# A nanobody interface on a putative transcriptional regulator

The target was a putative transcriptional regulator, possibly a single domain of a larger protein. Its site was mostly helical, with some loop residues, and mixed nonpolar side chains with polar and charged ones.

Target sequence: MIIKTKIKEYRAKTNMKQEELAALVGVRRETIGHLENGKYNPSLKLAFDIAKVFNTTVDDMFQIIDD

Starting nanobody (VHH): EVQLVESGGGLVQAGGFLRLSCELRGSTVSGYAMAWFRQAPGKEREFVAGMANITYYAEFVKGRFTISRDNAKSTVYLQMSSLKPEDTAIYFCARSNLPIPGLSSSYYAYWGRGTQVTVSS

Co-folded model of the target and the binder:
């Protein structure tokens, strides 16, 4: 199971750096980097917090891809 | 034309409080991110507090400041308490072009001229 994200896409729309998103949701910049690269499965709370920053839903922001 | 006018600054003793106001002329507050930044002499402008679909604060605020808004009056507020001499700066109000939070000064499109806050010991 792989979780793909639209985090990078949404950050680009607003010219937001990884470190800025990390500050908004209370994690390290590296955590955002790992999420964007599919190397980290977010907690439910983190997923909702990230979606809320961009005024979207968890289902829009994160997609599960079966292998 | 969009104009932002800050007020409410002044001289206050350490431990005191102030409420800053930012009136938007030619614009609504709703639908945008609003923020307060500050600039002390010899320092770069730094983020203080912001409001969009969430509220967010710089770490140094530590619960001492509260950002709020009154959509009907097109006004944003910064309620400041437990003020310290380190809070002495010119405080600027800013508005984004997007309804998304932002921490960088370059993200914000419209700026007021600022209001001076001086905290004496």
């Amino acid at each position: 199971m792989i979780i793909k994200t639209k985090i990078k896409e949404y950050r680009a729309k607003t010219n937001m750096k990884q470190e800025e998103l990390a500050a908004l949701v209370g994690v390290r910049r590296e955590t955002i980097g790992h999420l964007e690269n599919g190397k980290y499965n977010p907690s439910l709370k983190l997923a909702f917090d990230i979606a809320k920053v961009f005024n979207t839903t968890v289902d829009d922001m994160f997609q599960i891809i079966d292998d | 034309e969009v104009q932002l006018v800050e007020s409410g600054g002044g001289l206050v003793q350490a431990g005191g409080f102030l409420r800053l106001s930012c009136e938007l002329r030619g614009s609504t507050v709703s639908g945008y991110a609003m923020a307060w930044f500050r600039q002390a002499p010899g320092k770069e402008r730094e983020f203080v507090a912001g409001m969009a679909n969430i509220t967010y604060y710089a770490e140094f605020v530590k619960g001492r400041f509260t950002i709020s808004r009154d959509n009907a009056k097109s006004t944003v507020y910064l309620q400041m308490s437990s003020l310290k001499p380190e809070d002495t700066a010119i405080y600027f109000c800013a508005r984004s072009n997007l309804p998304i939070p932002g921490l960088s000064s370059s993200y914000y499109a419209y700026w007021g001229r600022g209001t001076q806050v001086t905290v004496s010991s």

Numbering runs sequentially along each chain and follows no antibody scheme. All structures were modeled, so every effect on binding described here is a prediction rather than a measurement.

Each candidate was made from the template, meaning the best design up to that point, and compared with it. Mutations always refer to the nanobody. At the start, its CDR2 lay against target L24 and K52, while CDR3 met target T14, E20, L24, V53 and F54.

## Around target L24

The first candidate, L103N, was expected to reduce affinity. In CDR3, L103 had rested against target E20 and L24, and with asparagine there the nanobody could not be placed reliably. A shorter, polar side chain probably made a poor partner for the target's leucine.

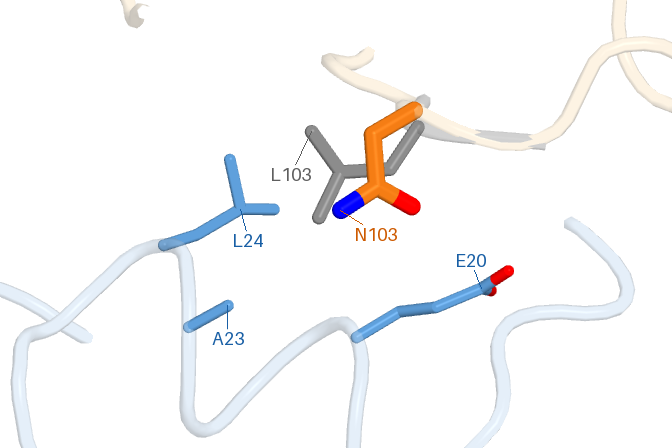
L103N is laid onto the earlier pose near target E20, A23 and L24, with the old side chain gray, the new one orange and target residues blue. Only one of the repeated predictions is pictured each time, with dashes for its possible hydrogen bonds; the text goes by what most predictions agree on, which may be fewer bonds.

Combining Y56M in CDR2 with P101K in CDR3 was also expected to lower affinity. Y56 had touched target L24, and P101 both L24 and V53, but the candidate's binding mode was uncertain. A charge on this nonpolar patch may have been costly, although losing the aromatic ring could have mattered too.

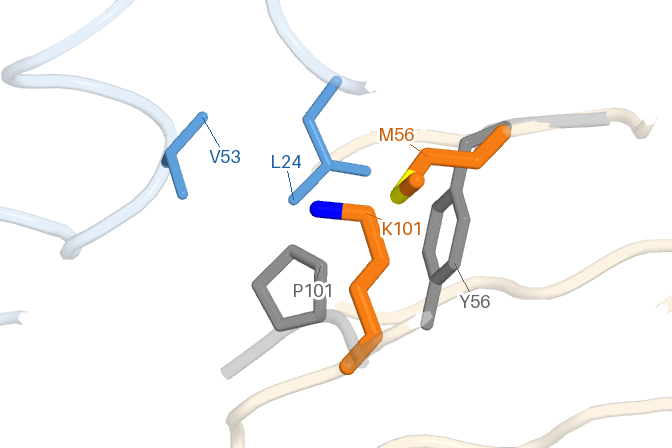
P101K and Y56M are laid onto the earlier pose beside target L24 and V53.

## The CDR3 flank and CDR2

L98T was expected to leave affinity about the same. The leucine had leaned on target T14, whereas the smaller threonine made no lasting contact. Meanwhile, nanobody N53 gained a hydrogen bond to target N55, and nanobody I54 reached target L24 and V53, perhaps offsetting the loss. The template was kept.

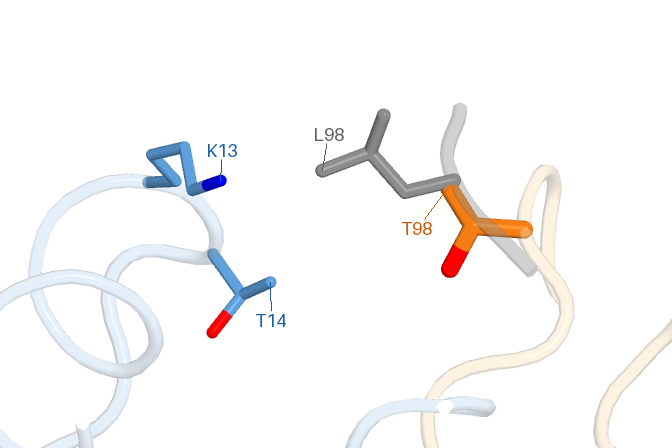
L98T is shown with target K13 and T14.

For I54N with L98N, the expectation was reduced affinity. Nanobody I54 had lain against target K52 and L98 against target T14, and the double mutant had no well-defined placement. Since position 98 had tolerated a polar threonine, suspicion fell more on position 54, where isoleucine could cover the hydrocarbon stem of the lysine. Neither asparagine was tried alone.

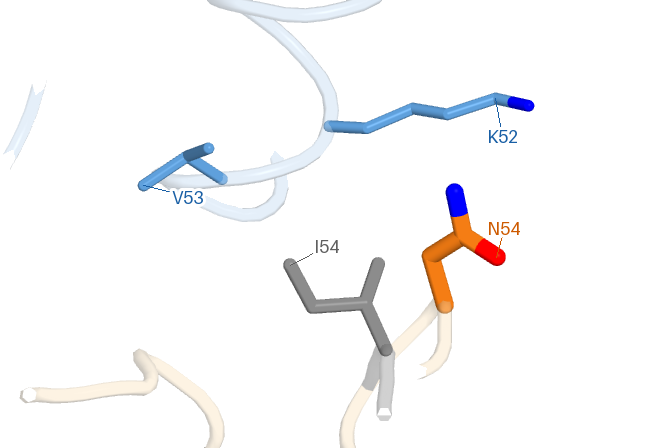
I54N is shown with target K52 and V53.

The next candidate paired I54V with Y56D and was expected to bind less tightly. The original residues had contacted target K52 and L24, respectively, and the mutant could not be positioned with confidence. Valine shortened one nonpolar side chain and aspartate put a charge where a ring had met leucine, so either could have been responsible.

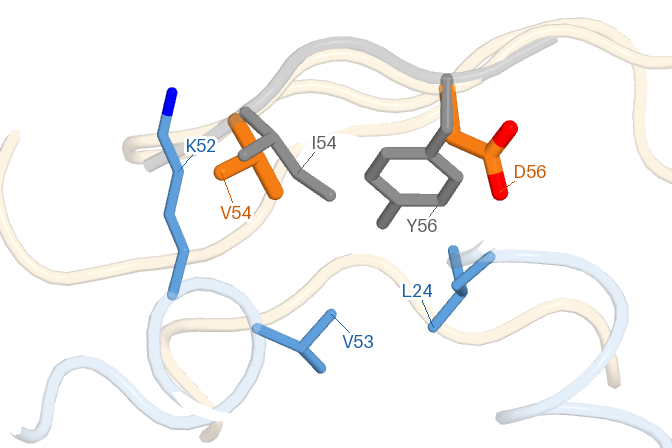
I54V and Y56D are laid onto the earlier pose near target L24, K52 and V53.

## The middle of CDR3

P101L was expected to enhance affinity, and it became the template. Proline had sat against target L24 and V53, yet leucine only grazed M16 and L24. New contacts appeared elsewhere: nanobody I54 with target V53, Y56 with target A23, and Y107 with target T14. The benefit may therefore have come from a resettling of the loops.

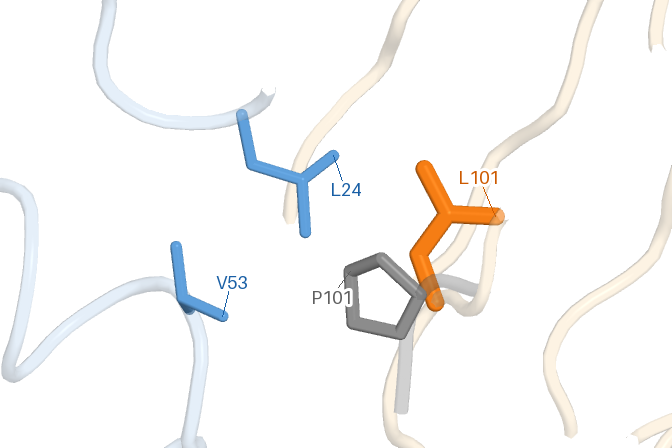
P101L is shown with target L24 and V53.

Reduced affinity was expected from I54V together with P99W. Nanobody I54 had been touching target K52 and V53, while P99 just brushed target N55. No dependable binding mode emerged. Valine may have had too little reach, or tryptophan too much bulk.

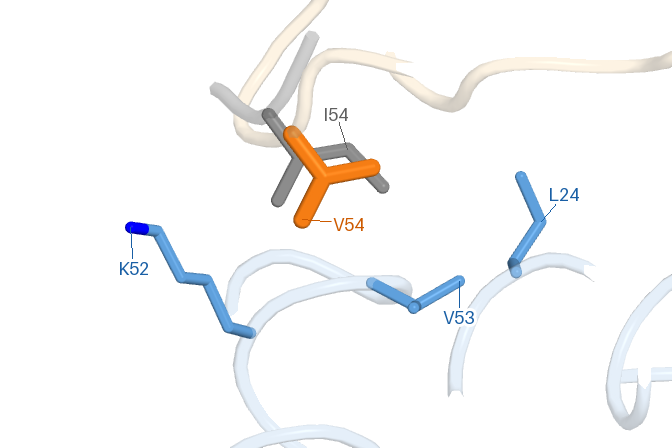
I54V is shown with target L24, K52 and V53.

Y56F with G102R was expected to enhance affinity greatly. Phenylalanine kept the tyrosine's contacts with target A23 and L24, suggesting that the hydroxyl was dispensable. G102 had made no stable contact, but arginine formed a salt bridge with target E20, lay along M16 and E20, and hydrogen-bonded to the backbone of T14 and N15. Its long stem and several hydrogen-bond donors suited this mix of acid and backbone, making it the likelier contributor, though it was not tested alone.

Elsewhere, nanobody N53 traded its bond to the target K52 backbone for packing on that residue and a bond to target N55. P99 settled against N55 too, while I100 and Y107 left target T14. Both mutations were carried forward.

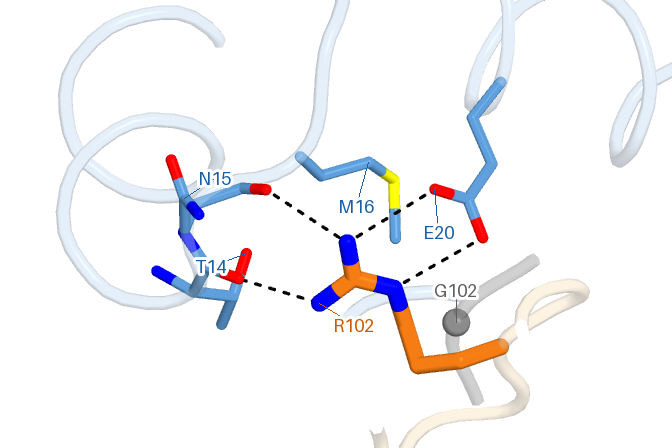
G102R is shown with target T14, N15, M16 and E20.

## Around target K52 and N55

A large drop in affinity was expected for I54A with P99G. Nanobody I54 had spanned target L24 and K52, whereas alanine reached only target V53. G99 replaced the proline's packing on target N55 with a backbone hydrogen bond, and nanobody Y107 lost a hydrogen bond to target N15. Less nonpolar coverage and a floppier CDR3 were both plausible causes.

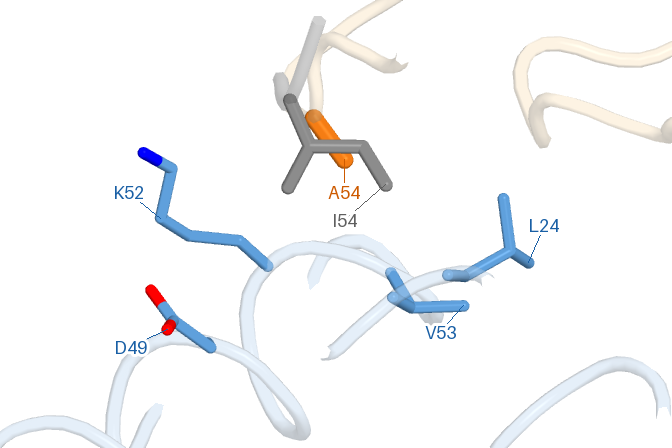
I54A is shown with target L24, D49, K52 and V53.

On its own, N53D was expected to reduce affinity sharply. The nanobody's asparagine had rested on target K52 and hydrogen-bonded to target N55, and the aspartate variant had no reliable placement. Aspartate is similar in shape but charged and unable to donate a side-chain hydrogen bond. The result suggested that a neutral donor mattered more here than a charge opposite to the nearby lysine.

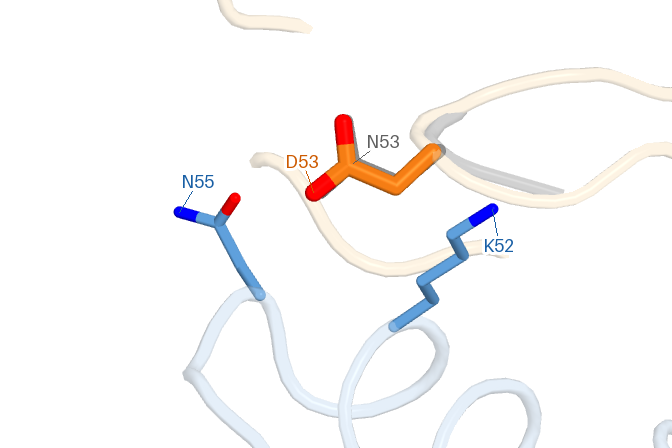
N53D is shown with target K52 and N55.

## CDR3 between target T14 and V53

The candidate carrying L98T and L101P was expected to enhance affinity, and it took over as the template. Neither residue at position 98 held a contact. The restored proline met target V53 as well as L24, where leucine had met only L24, and nanobody I100 regained target T14. F56 lost target A23, and Y107 lost its hydrogen bonds to target N15.

Leucine had earlier been favored over proline at position 101, so the preference may have depended on neighbors such as R102. The accompanying L98T prevented a firm attribution.

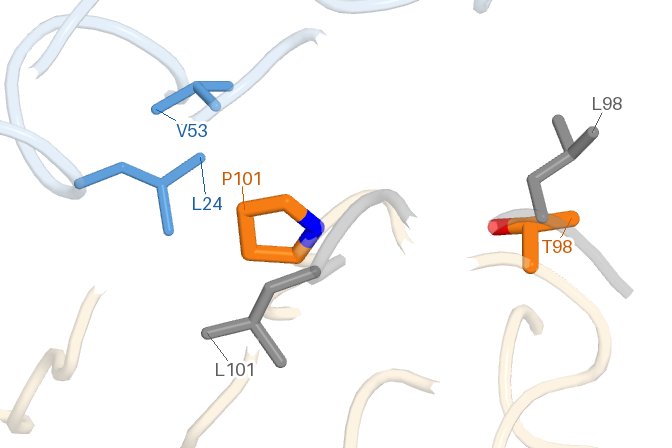
L101P and L98T are shown with target L24 and V53.

With P101V and R102S, affinity was expected to fall steeply. Valine only skimmed target M16, E20 and L24, giving up the proline's fit against L24 and V53. Serine hydrogen-bonded to target E20 but lacked the arginine's salt bridge, backbone bonds and M16 contact. Nanobody N53 also lost its packing on target K52. Renewed contacts of F56 with target A23 and Y107 with target T14 apparently could not compensate.

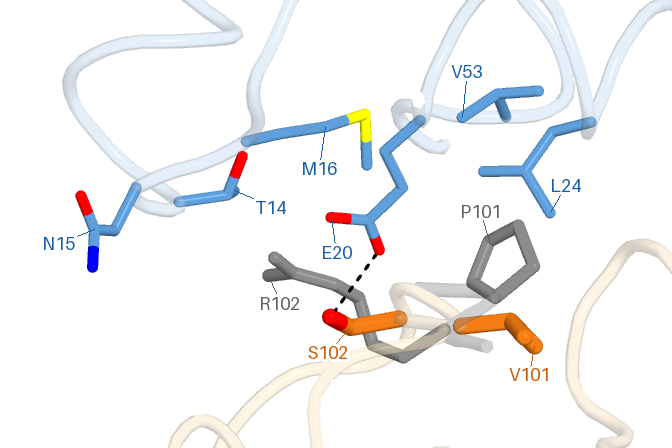
R102S and P101V are shown with target T14, N15, M16, E20, L24 and V53.

I54E plus I100F was likewise expected to reduce affinity greatly. Nanobody I54 had covered target L24, K52 and V53, and I100 had fitted against target T14 and F54. The candidate's position on the target was unresolved. Glutamate brought charge to a largely nonpolar surface, and phenylalanine may have been too large for its niche.

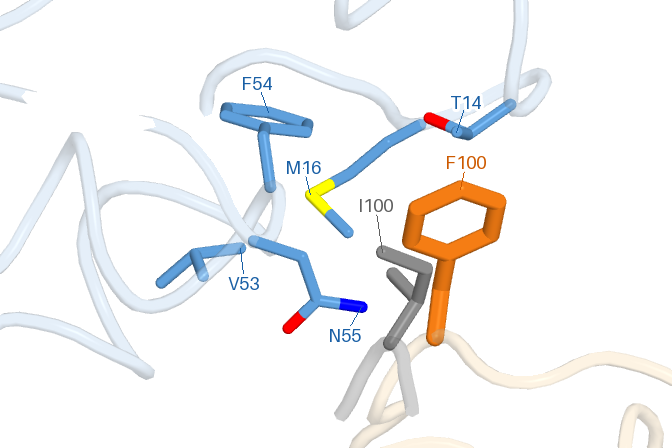
I100F is shown with target T14, M16, V53, F54 and N55.

## The polar edges

Pairing N53L with R102K was expected to lessen affinity. Leucine touched target K52 and N55 but could not reproduce the asparagine's hydrogen bonds to them. Lysine kept the bonds to the target T14 and N15 backbone and the M16 contact, yet lost the salt bridge to E20. Nanobody I54 gained a contact with target D49. Either polar loss could have accounted for the outcome.

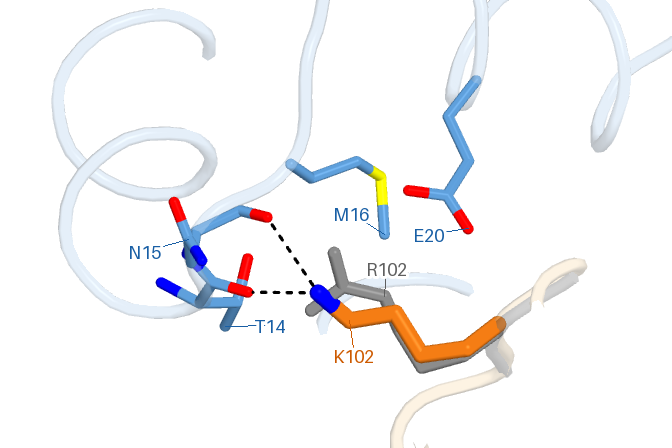
R102K is shown with target T14, N15, M16 and E20.

G31S in CDR1, together with P99I, was expected to enhance affinity, and both mutations entered the template. Position 31 stayed out of steady contact, and isoleucine lay against target N55 as proline had. The contacts did not explain the gain.

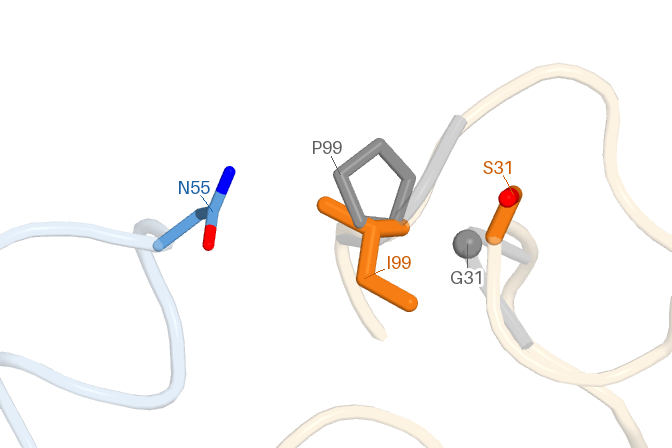
P99I and G31S are shown with target N55.

N53T with L103Y was expected to reduce affinity. Threonine hydrogen-bonded to the backbone of target K52 and V53 and touched N55, but lacked the asparagine's bond to N55 and its packing on K52. Tyrosine kept the leucine's packing on target E20 and L24 and its backbone bond to E20, and added A23. Nanobody Y107 gained a bond to target N15, while nanobody I54 lost target V53. The added contacts may not have made up for the disturbance in CDR2.

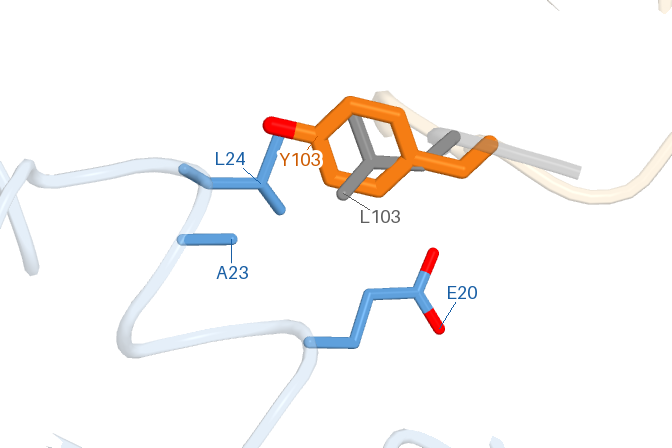
L103Y is shown with target E20, A23 and L24.

## The whole interface

The best design overall was the G31S and P99I candidate, which also carried Y56F, L98T and G102R. Its interface was modeled with confidence, and it was expected to bind far more tightly than the starting nanobody.

Final nanobody: EVQLVESGGGLVQAGGFLRLSCELRGSTVSSYAMAWFRQAPGKEREFVAGMANITFYAEFVKGRFTISRDNAKSTVYLQMSSLKPEDTAIYFCARSNTIIPRLSSSYYAYWGRGTQVTVSS

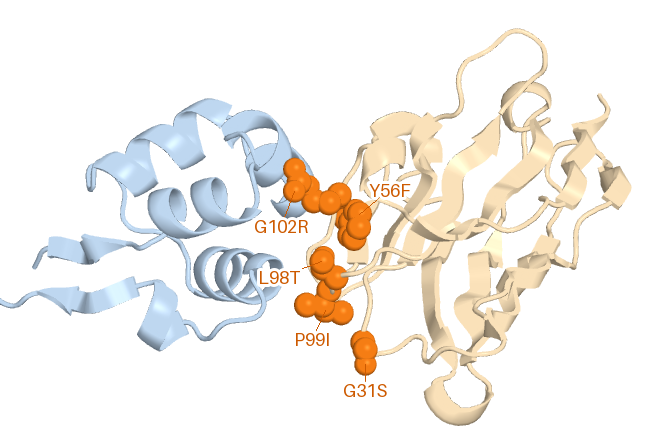
The final complex is shown with the target pale blue, the nanobody pale orange and side chains that differ from the start as orange spheres.

The predictions favored a nonpolar center with polar contacts on either side. Nanobody I54, F56, P101 and L103 surrounded target L24, with I54 and P101 also covering target V53. Nanobody I100 fitted against target T14 and F54, and I99 against target N55. Position 101 accepted proline or leucine depending on context, and position 98 needed no contact.

At one edge, the models favored arginine at nanobody position 102, long enough to link target E20 with the T14 and N15 backbone. At the other, they favored asparagine at position 53, hydrogen-bonding to target N55 and the K52 backbone. They argued most directly against aspartate at 53 and asparagine at 103. Paired mutations gave less certain grounds to avoid shrinking nanobody I54, placing charges on the nonpolar center, adding large aromatics at 99, 100 or 103, or replacing R102.